# Tuning a minibinder against a Trichosporon asahii protein

The target is a chromosome organization and biogenesis-related protein from Trichosporon asahii var. asahii, possibly just one domain of it.

Target sequence: MADPSSSGSGPRQLPVNLFTRSDSYAIPQSTYFIPADWRRFQLSELINKVLGHGGDSGVAPVPFDFVVEGEVLRGSLENWVKRHRGDDEETAISIEYMQSVMPPTEAGRWEQEDWVSGISLQRKG

The binder is a helical, 64-residue miniprotein with this starting sequence: PPFPLTEEEREFLRELRRYSPGGYRYMMRVLNAPPGEVSEEEKRQAMQAQMVFHRAVREMAAQQ

Co-folded model of the target and the binder:
């Protein structure tokens, strides 16, 4: 017999508190619910959409980076939650966003190219 | 909730209950809070902000 309940195929949503140091990019402070599999790109697009950037607005989209409780977001939100919170999905995740210093590119590519096998030029530079 | 919700707001809450049960409990706690803790205006503003995010999320998903 087929299971009458969904097999958990729908995307889960995670509670997040989004904040920024920049008054020009501030959104109303609240807990928002964001699909758990979203990454920096989707979060950046969401912030721009909420701020009204892009489209016919005359304001170009701003690239954003995200810091989750002191750690730069590199994967999905659910990956961060699994590593740091286990199964606790009720505690809101504090995420700071900020204008990216560099244009959006393949993030981390330069780090991989420069620091294979644990050799780090940052330690020598 | 202490005030009527639009159909879109009801759909948002139904989706939240299904895909973020903790988030649903949070929202219901806010909406049902005593007026001394969360005023009805604050509840409406919170819901309005949620709907802005919800619509943005739906638009992005529809463009996939």
């Amino acid at each position: 017999m087929a299971d009458p309940s969904s097999s958990g195929s729908g995307p889960r949503q995670l509670p997040v508190n989004l904040f920024t140091r920049s008054d020009s990019y501030a959104i109303p402070q609240s807990t928002y619910f964001i699909p758990a599999d979203w990454r920096r790109f989707q979060l950046s697009e969401l912030i721009n959409k909420v701020l009204g950037h892009g489209g016919d607005s005359g304001v170009a989209p701003v690239p954003f980076d995200f810091v989750v409780e002191g750690e730069v977001l590199r994967g999905s939100l659910e990956n961060w939650v699994k590593r740091h919170r286990g199964d606790d999905e009720e505690t809101a995740i504090s995420i700071e966003y900020m204008q990216s210093v560099m244009p959006p590119t393949e993030a981390g590519r330069w780090e991989q190219e420069d620091w294979v096998s644990g050799i780090s030029l940052q330690r020598k530079g | 909730p202490p005030f009527p919700l639009t159909e879109e707001e009801r759909e948002f809450l139904r989706e939240l209950r299904r895909y973020s049960p903790g988030g649903y409990r949070y929202m219901m706690r806010v909406l049902n809070a005593p007026p001394g803790e969360v005023s009805e205006e604050e509840k409406r503003q919170a819901m309005q902000a949620q709907m802005v995010f919800h619509r943005a999320v739906r638009e992005m998903a529809a463009q996939q």

The target's site combines strand residues such as Gln13, Leu18 and Tyr32 through Pro35, loop residues including Ser30, Thr31 and Trp38, and a helical face from Gln42 to Val50. All structures and outcomes here come from computation and have not been checked by experiment.

Each candidate is made from, and compared with, the best design so far, called the working design. Mutations are always in the binder.

## Met27Ala

What does Met27Ala, in helix 2, do to target engagement? Engagement is predicted to be much stronger.

Met27 lies against the target's Phe33, whereas alanine has no lasting contact. The binder's Leu16 and Tyr19 also lose contacts, but its Ser20 gains a hydrogen bond to the target's Gln13 and its Ala49 reaches the target's Pro28. Removing bulk may let the binder settle more favorably. This becomes the working design.

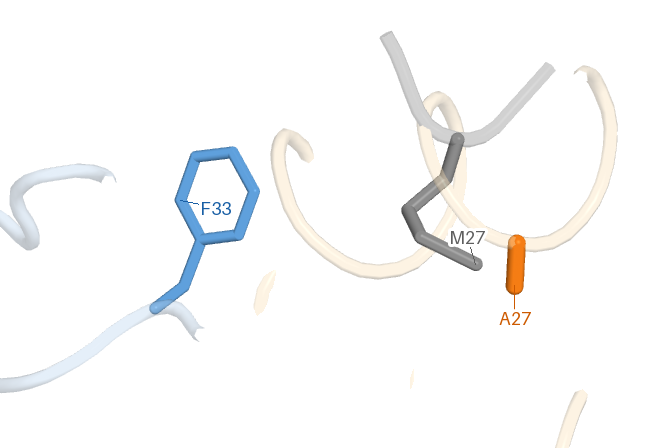
Met27Ala beside Phe33, with the old side chain gray, the new one orange and target residues blue. These views use one predicted model apiece and draw its polar contacts as dashes; a bond that most other predictions lack is treated as absent in the text.

## Tyr19Phe, Val30Ile and Ala61Glu

Do Tyr19Phe, Val30Ile and Ala61Glu, one in each helix, send binding up, down or nowhere? Up, by prediction.

Either ring at position 19 only grazes the target's Gln13, position 30 stays out of steady contact, and Glu61 newly brushes the target's Pro35 and Trp38. These faint contacts single out no cause. All three mutations are carried forward.

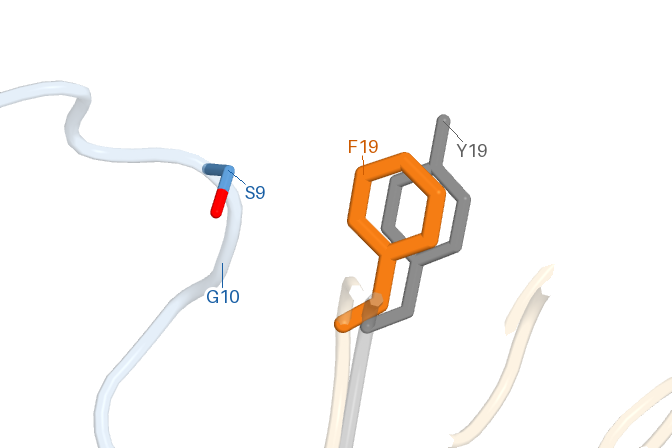
Tyr19Phe near the target's Ser9 and Gly10.

## Phe19Gln, Gly23Arg and Phe53Leu

Are Phe19Gln, Gly23Arg and Phe53Leu bad news for binding? Yes, the prediction is far worse.

The candidate cannot be placed reliably on the target. Beforehand, Phe19 and Gly23 are marginal, while Phe53 in helix 3 nestles among the target's Leu18, Tyr32, Ile34, Leu46 and Val50. That makes Phe53Leu a suspect, though this combination cannot establish blame.

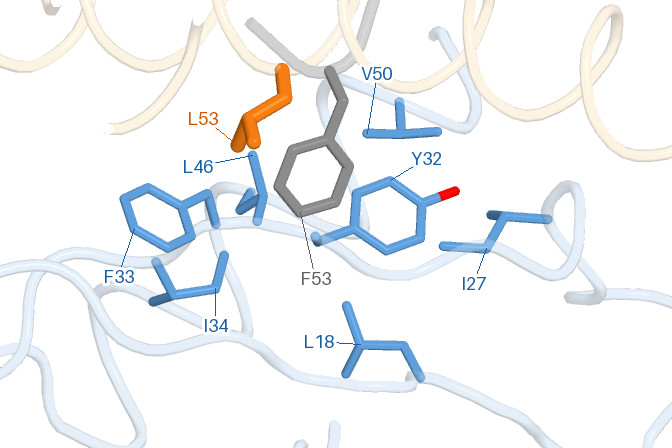
Phe53Leu among the target's Leu18, Tyr32, Ile34, Leu46 and Val50.

## Gln50Asn

Does Gln50Asn, in helix 3, affect how the binder binds? It seems to: modelled binding weakens sharply.

Both amides hydrogen-bond to the target's Ser30 and Thr31 backbone and touch its Tyr32. However, the binder's Tyr26 loses its own bonds to that loop, and its Ser20 releases the target's Gln13, while helix 1 gains contacts. The shorter side chain may keep its bonds only by shifting the binder.

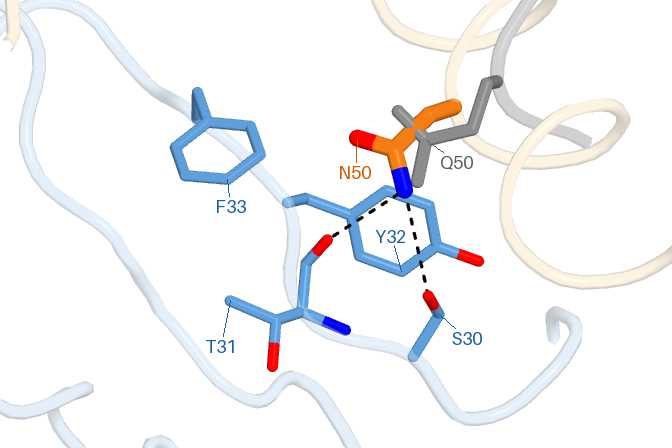
Gln50Asn beside the target's Ser30, Thr31 and Tyr32.

## Ser20His

Does Ser20His, in the loop after helix 1, make the association less stable? Yes, it is predicted to be less stable.

Histidine keeps serine's hydrogen bond to the target's Gln13 and adds packing there, but the binder's Val52 leaves the target's Val50. The larger ring may nudge distant parts out of place.

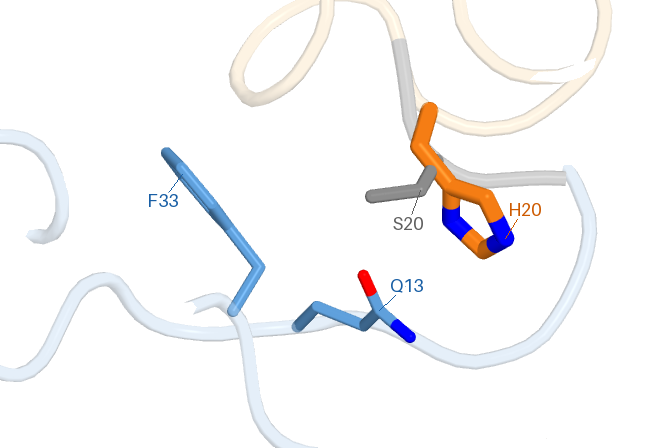
Ser20His near the target's Gln13 and Phe33.

## Phe53Leu

If we make Phe53Leu alone, do we lose affinity? Yes, predicted affinity falls steeply.

Leucine retains the target's Tyr32 and Leu46 but no longer reaches Leu18, Ile34 or Val50. The binder's His54 and Val57 pick up the target's Tyr32, while its Tyr26 loses its hydrogen bonds. Leucine is hydrophobic too, but apparently cannot fill the pocket as a broad, flat ring does.

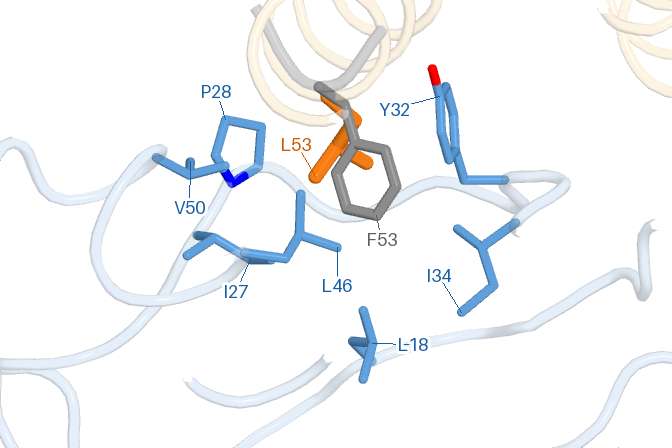
Phe53Leu with the target's Leu18, Tyr32, Ile34, Leu46 and Val50.

## Tyr26Trp, Gln50Met and Glu59His

What follows for engagement from Tyr26Trp, Gln50Met and Glu59His? The prediction is much weaker engagement.

In helix 2, Trp26 rests against the target's Pro15, Thr31 and Phe33, but lacks tyrosine's hydroxyl and its bonds to Ser30 and Thr31. Met50 gives up the same bonds. In helix 3, His59 replaces a salt bridge to the target's Lys49 with a hydrogen bond and packing. Any of these polar losses could contribute.

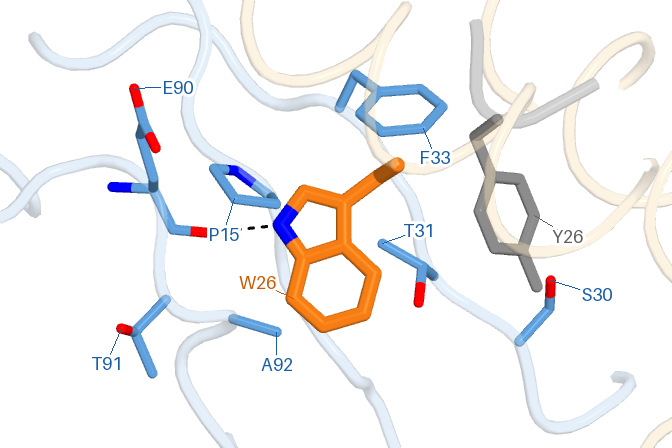
Tyr26Trp near the target's Pro15, Ser30, Thr31 and Phe33.

## Phe53Asn

Is binding up, down or flat with Phe53Asn? Far down, according to the model.

Asparagine hydrogen-bonds to the backbone of the target's Phe33, but keeps only Tyr32 from the old pocket. The binder's Gln50 also slips off that tyrosine. A small polar group seems a poor exchange for buried hydrophobic surface.

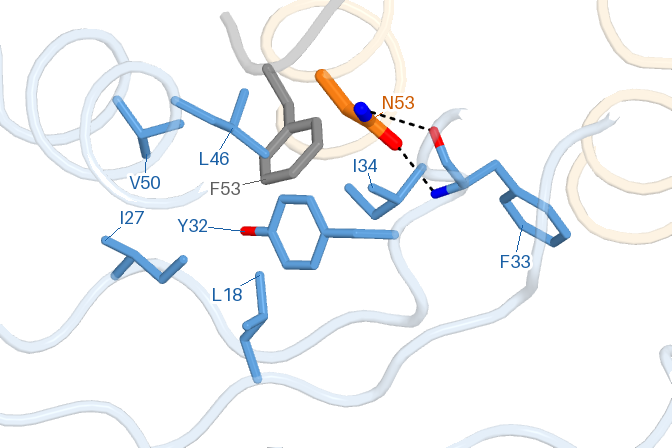
Phe53Asn among the target's Leu18, Tyr32, Phe33, Leu46 and Val50.

## Val57Thr

Might Val57Thr, in helix 3, be bad news for binding? Yes, binding is expected to weaken.

Valine touches the target's Pro35, Trp38 and Leu46, and threonine loses Leu46. The two side chains are similar in shape, so the likely cost is putting a hydroxyl on a nonpolar patch.

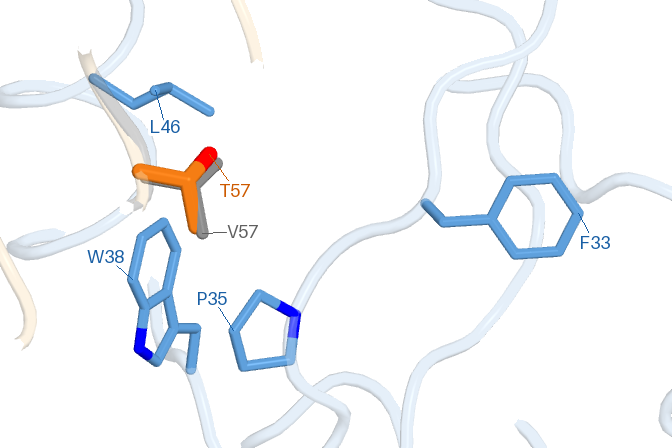
Val57Thr beside the target's Pro35, Trp38 and Leu46.

## Met60Phe

Can you tell whether Met60Phe, late in helix 3, affects binding? It appears to: computed binding is much weaker.

Methionine stretches across the target's Trp38, Gln42, Glu45, Leu46 and Lys49. Phenylalanine loses Leu46 and Lys49, and new contacts from the binder's Tyr26 and Val52 do not compensate. A flexible chain probably follows this surface better than a rigid ring.

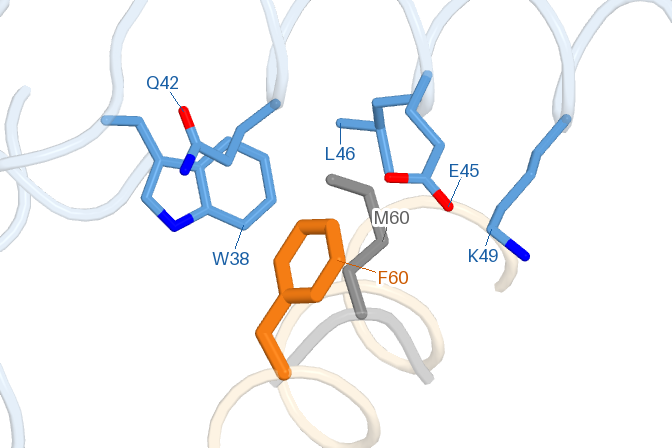
Met60Phe with the target's Trp38, Gln42, Glu45, Leu46 and Lys49.

## Gln50Met

Does Gln50Met by itself destabilize the association? Yes, greatly, in the prediction.

Methionine has roughly glutamine's reach but no amide. It merely skims the target's Ser30, Thr31 and Tyr32, and the hydrogen bonds vanish. Together with the asparagine result, this suggests that the position needs both length and polar chemistry.

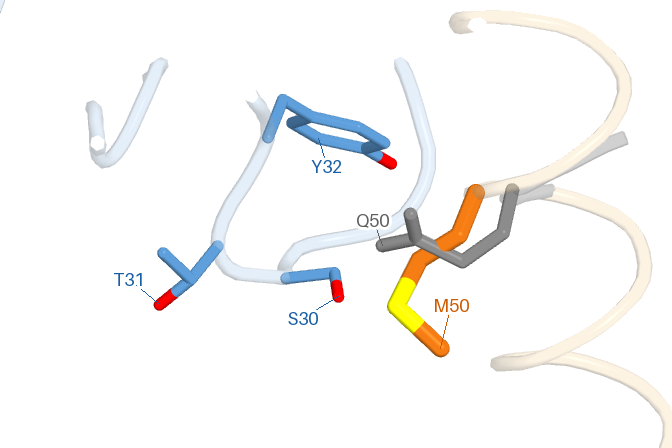
Gln50Met beside the target's Ser30, Thr31 and Tyr32.

## Phe53Arg

Do we lose affinity with Phe53Arg? Yes, the expected loss is large.

No trustworthy bound arrangement emerges, so there are no new contacts to interpret. Arginine would bring a charge into the hydrophobic pocket that phenylalanine fills, which is plausibly costly.

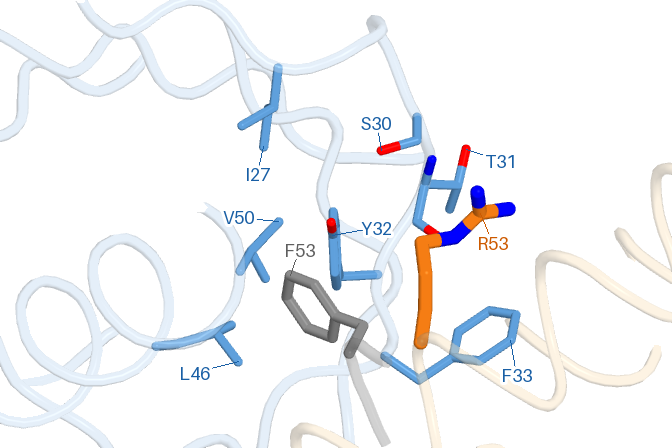
Phe53Arg near the target's Tyr32, Phe33, Leu46 and Val50.

## Val52Ala

What would you predict for engagement with Val52Ala, in helix 3? The model makes it much weaker.

Valine leans on the target's Val50, which alanine cannot steadily reach. The binder's Ser20 and Tyr26 also lose hydrogen bonds as helix 1 gains contacts, much as with Gln50Asn. This small hydrophobic contact may steady the whole binder's orientation.

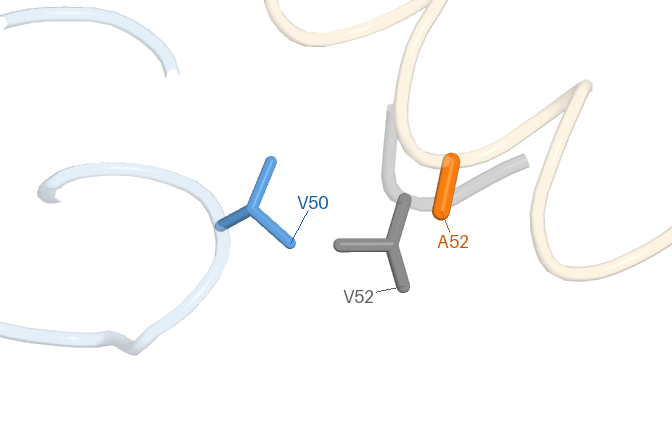
Val52Ala opposite the target's Val50.

## Glu15Asp

Does Glu15Asp, in helix 1, move binding up or down, or leave it flat? Predicted binding goes up.

Neither acidic side chain has a steady target contact. The binder's distant Glu61 now rests on the target's Pro35, but the contacts do not explain how shortening residue 15 helps. This candidate becomes the working design.

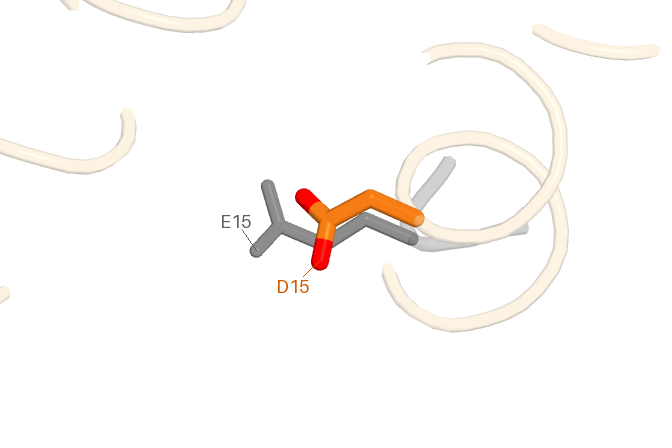
Glu15Asp, with no target residue near enough to draw.

## Phe53Leu with Asp15 in place

Is Phe53Leu bad news for the updated working design? Yes, modelled binding is far weaker.

Leucine again holds only the target's Tyr32 and Leu46. The binder's Val57 also loses the target's Leu46, and its Glu61 loses Pro35. The pocket's apparent preference for phenylalanine persists in this background.

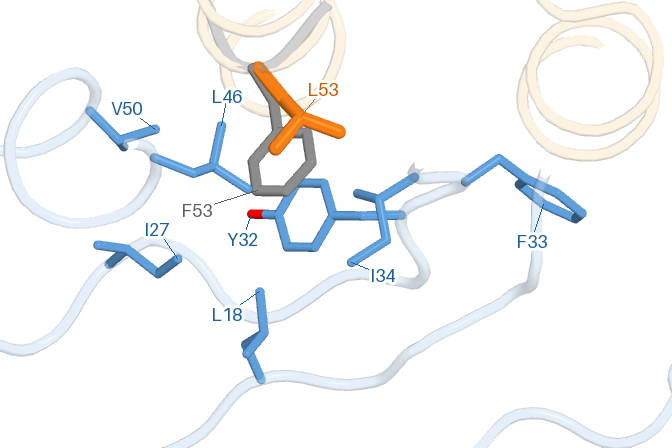
Phe53Leu amid the target's Leu18, Tyr32, Ile34, Leu46 and Val50.

## Gly22Val, Phe53Tyr and Glu59Asn

Do Gly22Val, Phe53Tyr and Glu59Asn affect binding? They seem to: the prediction worsens drastically.

The binder's placement becomes too uncertain to read. Valine adds bulk in helix 2 near the target's Phe33, tyrosine adds a hydroxyl to the pocket ring, and asparagine removes the charge paired with the target's Lys49. Their effects cannot be separated.

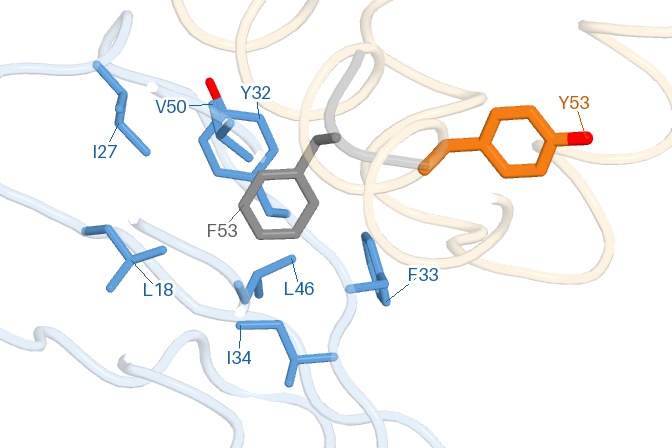
Phe53Tyr laid onto the earlier design's pose, among the target's Leu18, Tyr32, Ile34, Leu46 and Val50.

## Gly22Phe, Phe53Leu and Gln63Tyr

Do Gly22Phe, Phe53Leu and Gln63Tyr make the association less stable? Yes, computed stability drops sharply.

Phe22 gains packing against the target's Phe33, but Leu53 retains only Tyr32. At the end of helix 3, Tyr63 loses glutamine's faint contact with the target's Glu45 and Lys49. The binder's Tyr26 also loses its hydrogen bonds. Phe53Leu is damaging alone, so the other mutations' effects remain unclear.

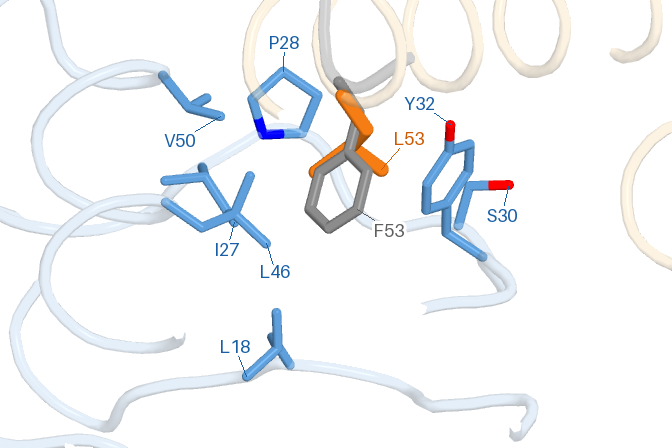
Phe53Leu near the target's Leu18, Tyr32, Leu46 and Val50.

## Val57Ile

If we make Val57Ile, do we lose affinity? No, predicted affinity is about the same.

Isoleucine keeps the target's Pro35, Trp38 and Leu46 and adds Ile34, while the binder's Glu61 loses Pro35. The patch seems to accept either nonpolar side chain. With no clear gain, Val57 stays.

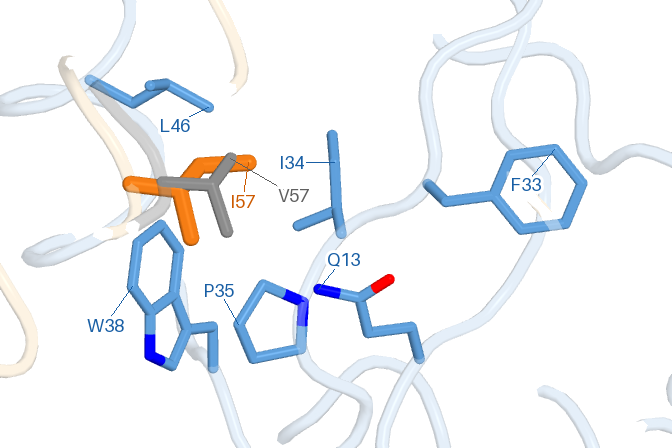
Val57Ile beside the target's Ile34, Pro35, Trp38 and Leu46.

## What this target wants

The best design carries Glu15Asp, Tyr19Phe, Met27Ala, Val30Ile and Ala61Glu. It has a confidently modelled interface and is predicted to bind far better than the start.

Final sequence: PPFPLTEEEREFLRDLRRFSPGGYRYAMRILNAPPGEVSEEEKRQAMQAQMVFHRAVREMEAQQ

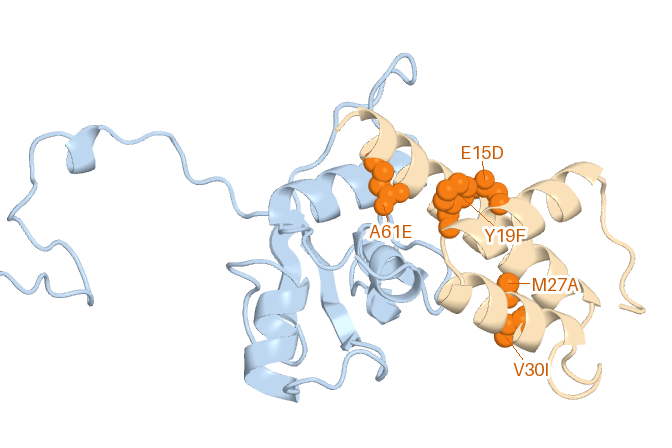
The final complex, with the target pale blue, the binder pale orange and side chains that differ from the start as orange spheres.

The predictions favor an interface carried mainly by the binder's helix 3. Phe53 fills the pocket formed by the target's Leu18, Tyr32, Ile34, Leu46 and Val50. Around it, they favor valine at 52, valine or isoleucine at 57, and flexible methionine at 60.

At the polar edge, they favor the long amide of Gln50 against the target's Ser30 and Thr31, and a small serine at 20 beside its Gln13. The binder's Tyr26 bonds to the same loop as Gln50, and its Glu59 pairs with the target's Lys49. Both look worth keeping, although neither is mutated alone. Position 27 does better with alanine than methionine.

The predictions argue against a smaller or charged residue at 53, a shortened or nonpolar one at 50, trimming 52, a hydroxyl at 57, and rings at 20 or 60. They favor preserving this core while exploring its outskirts, where the improvements arise.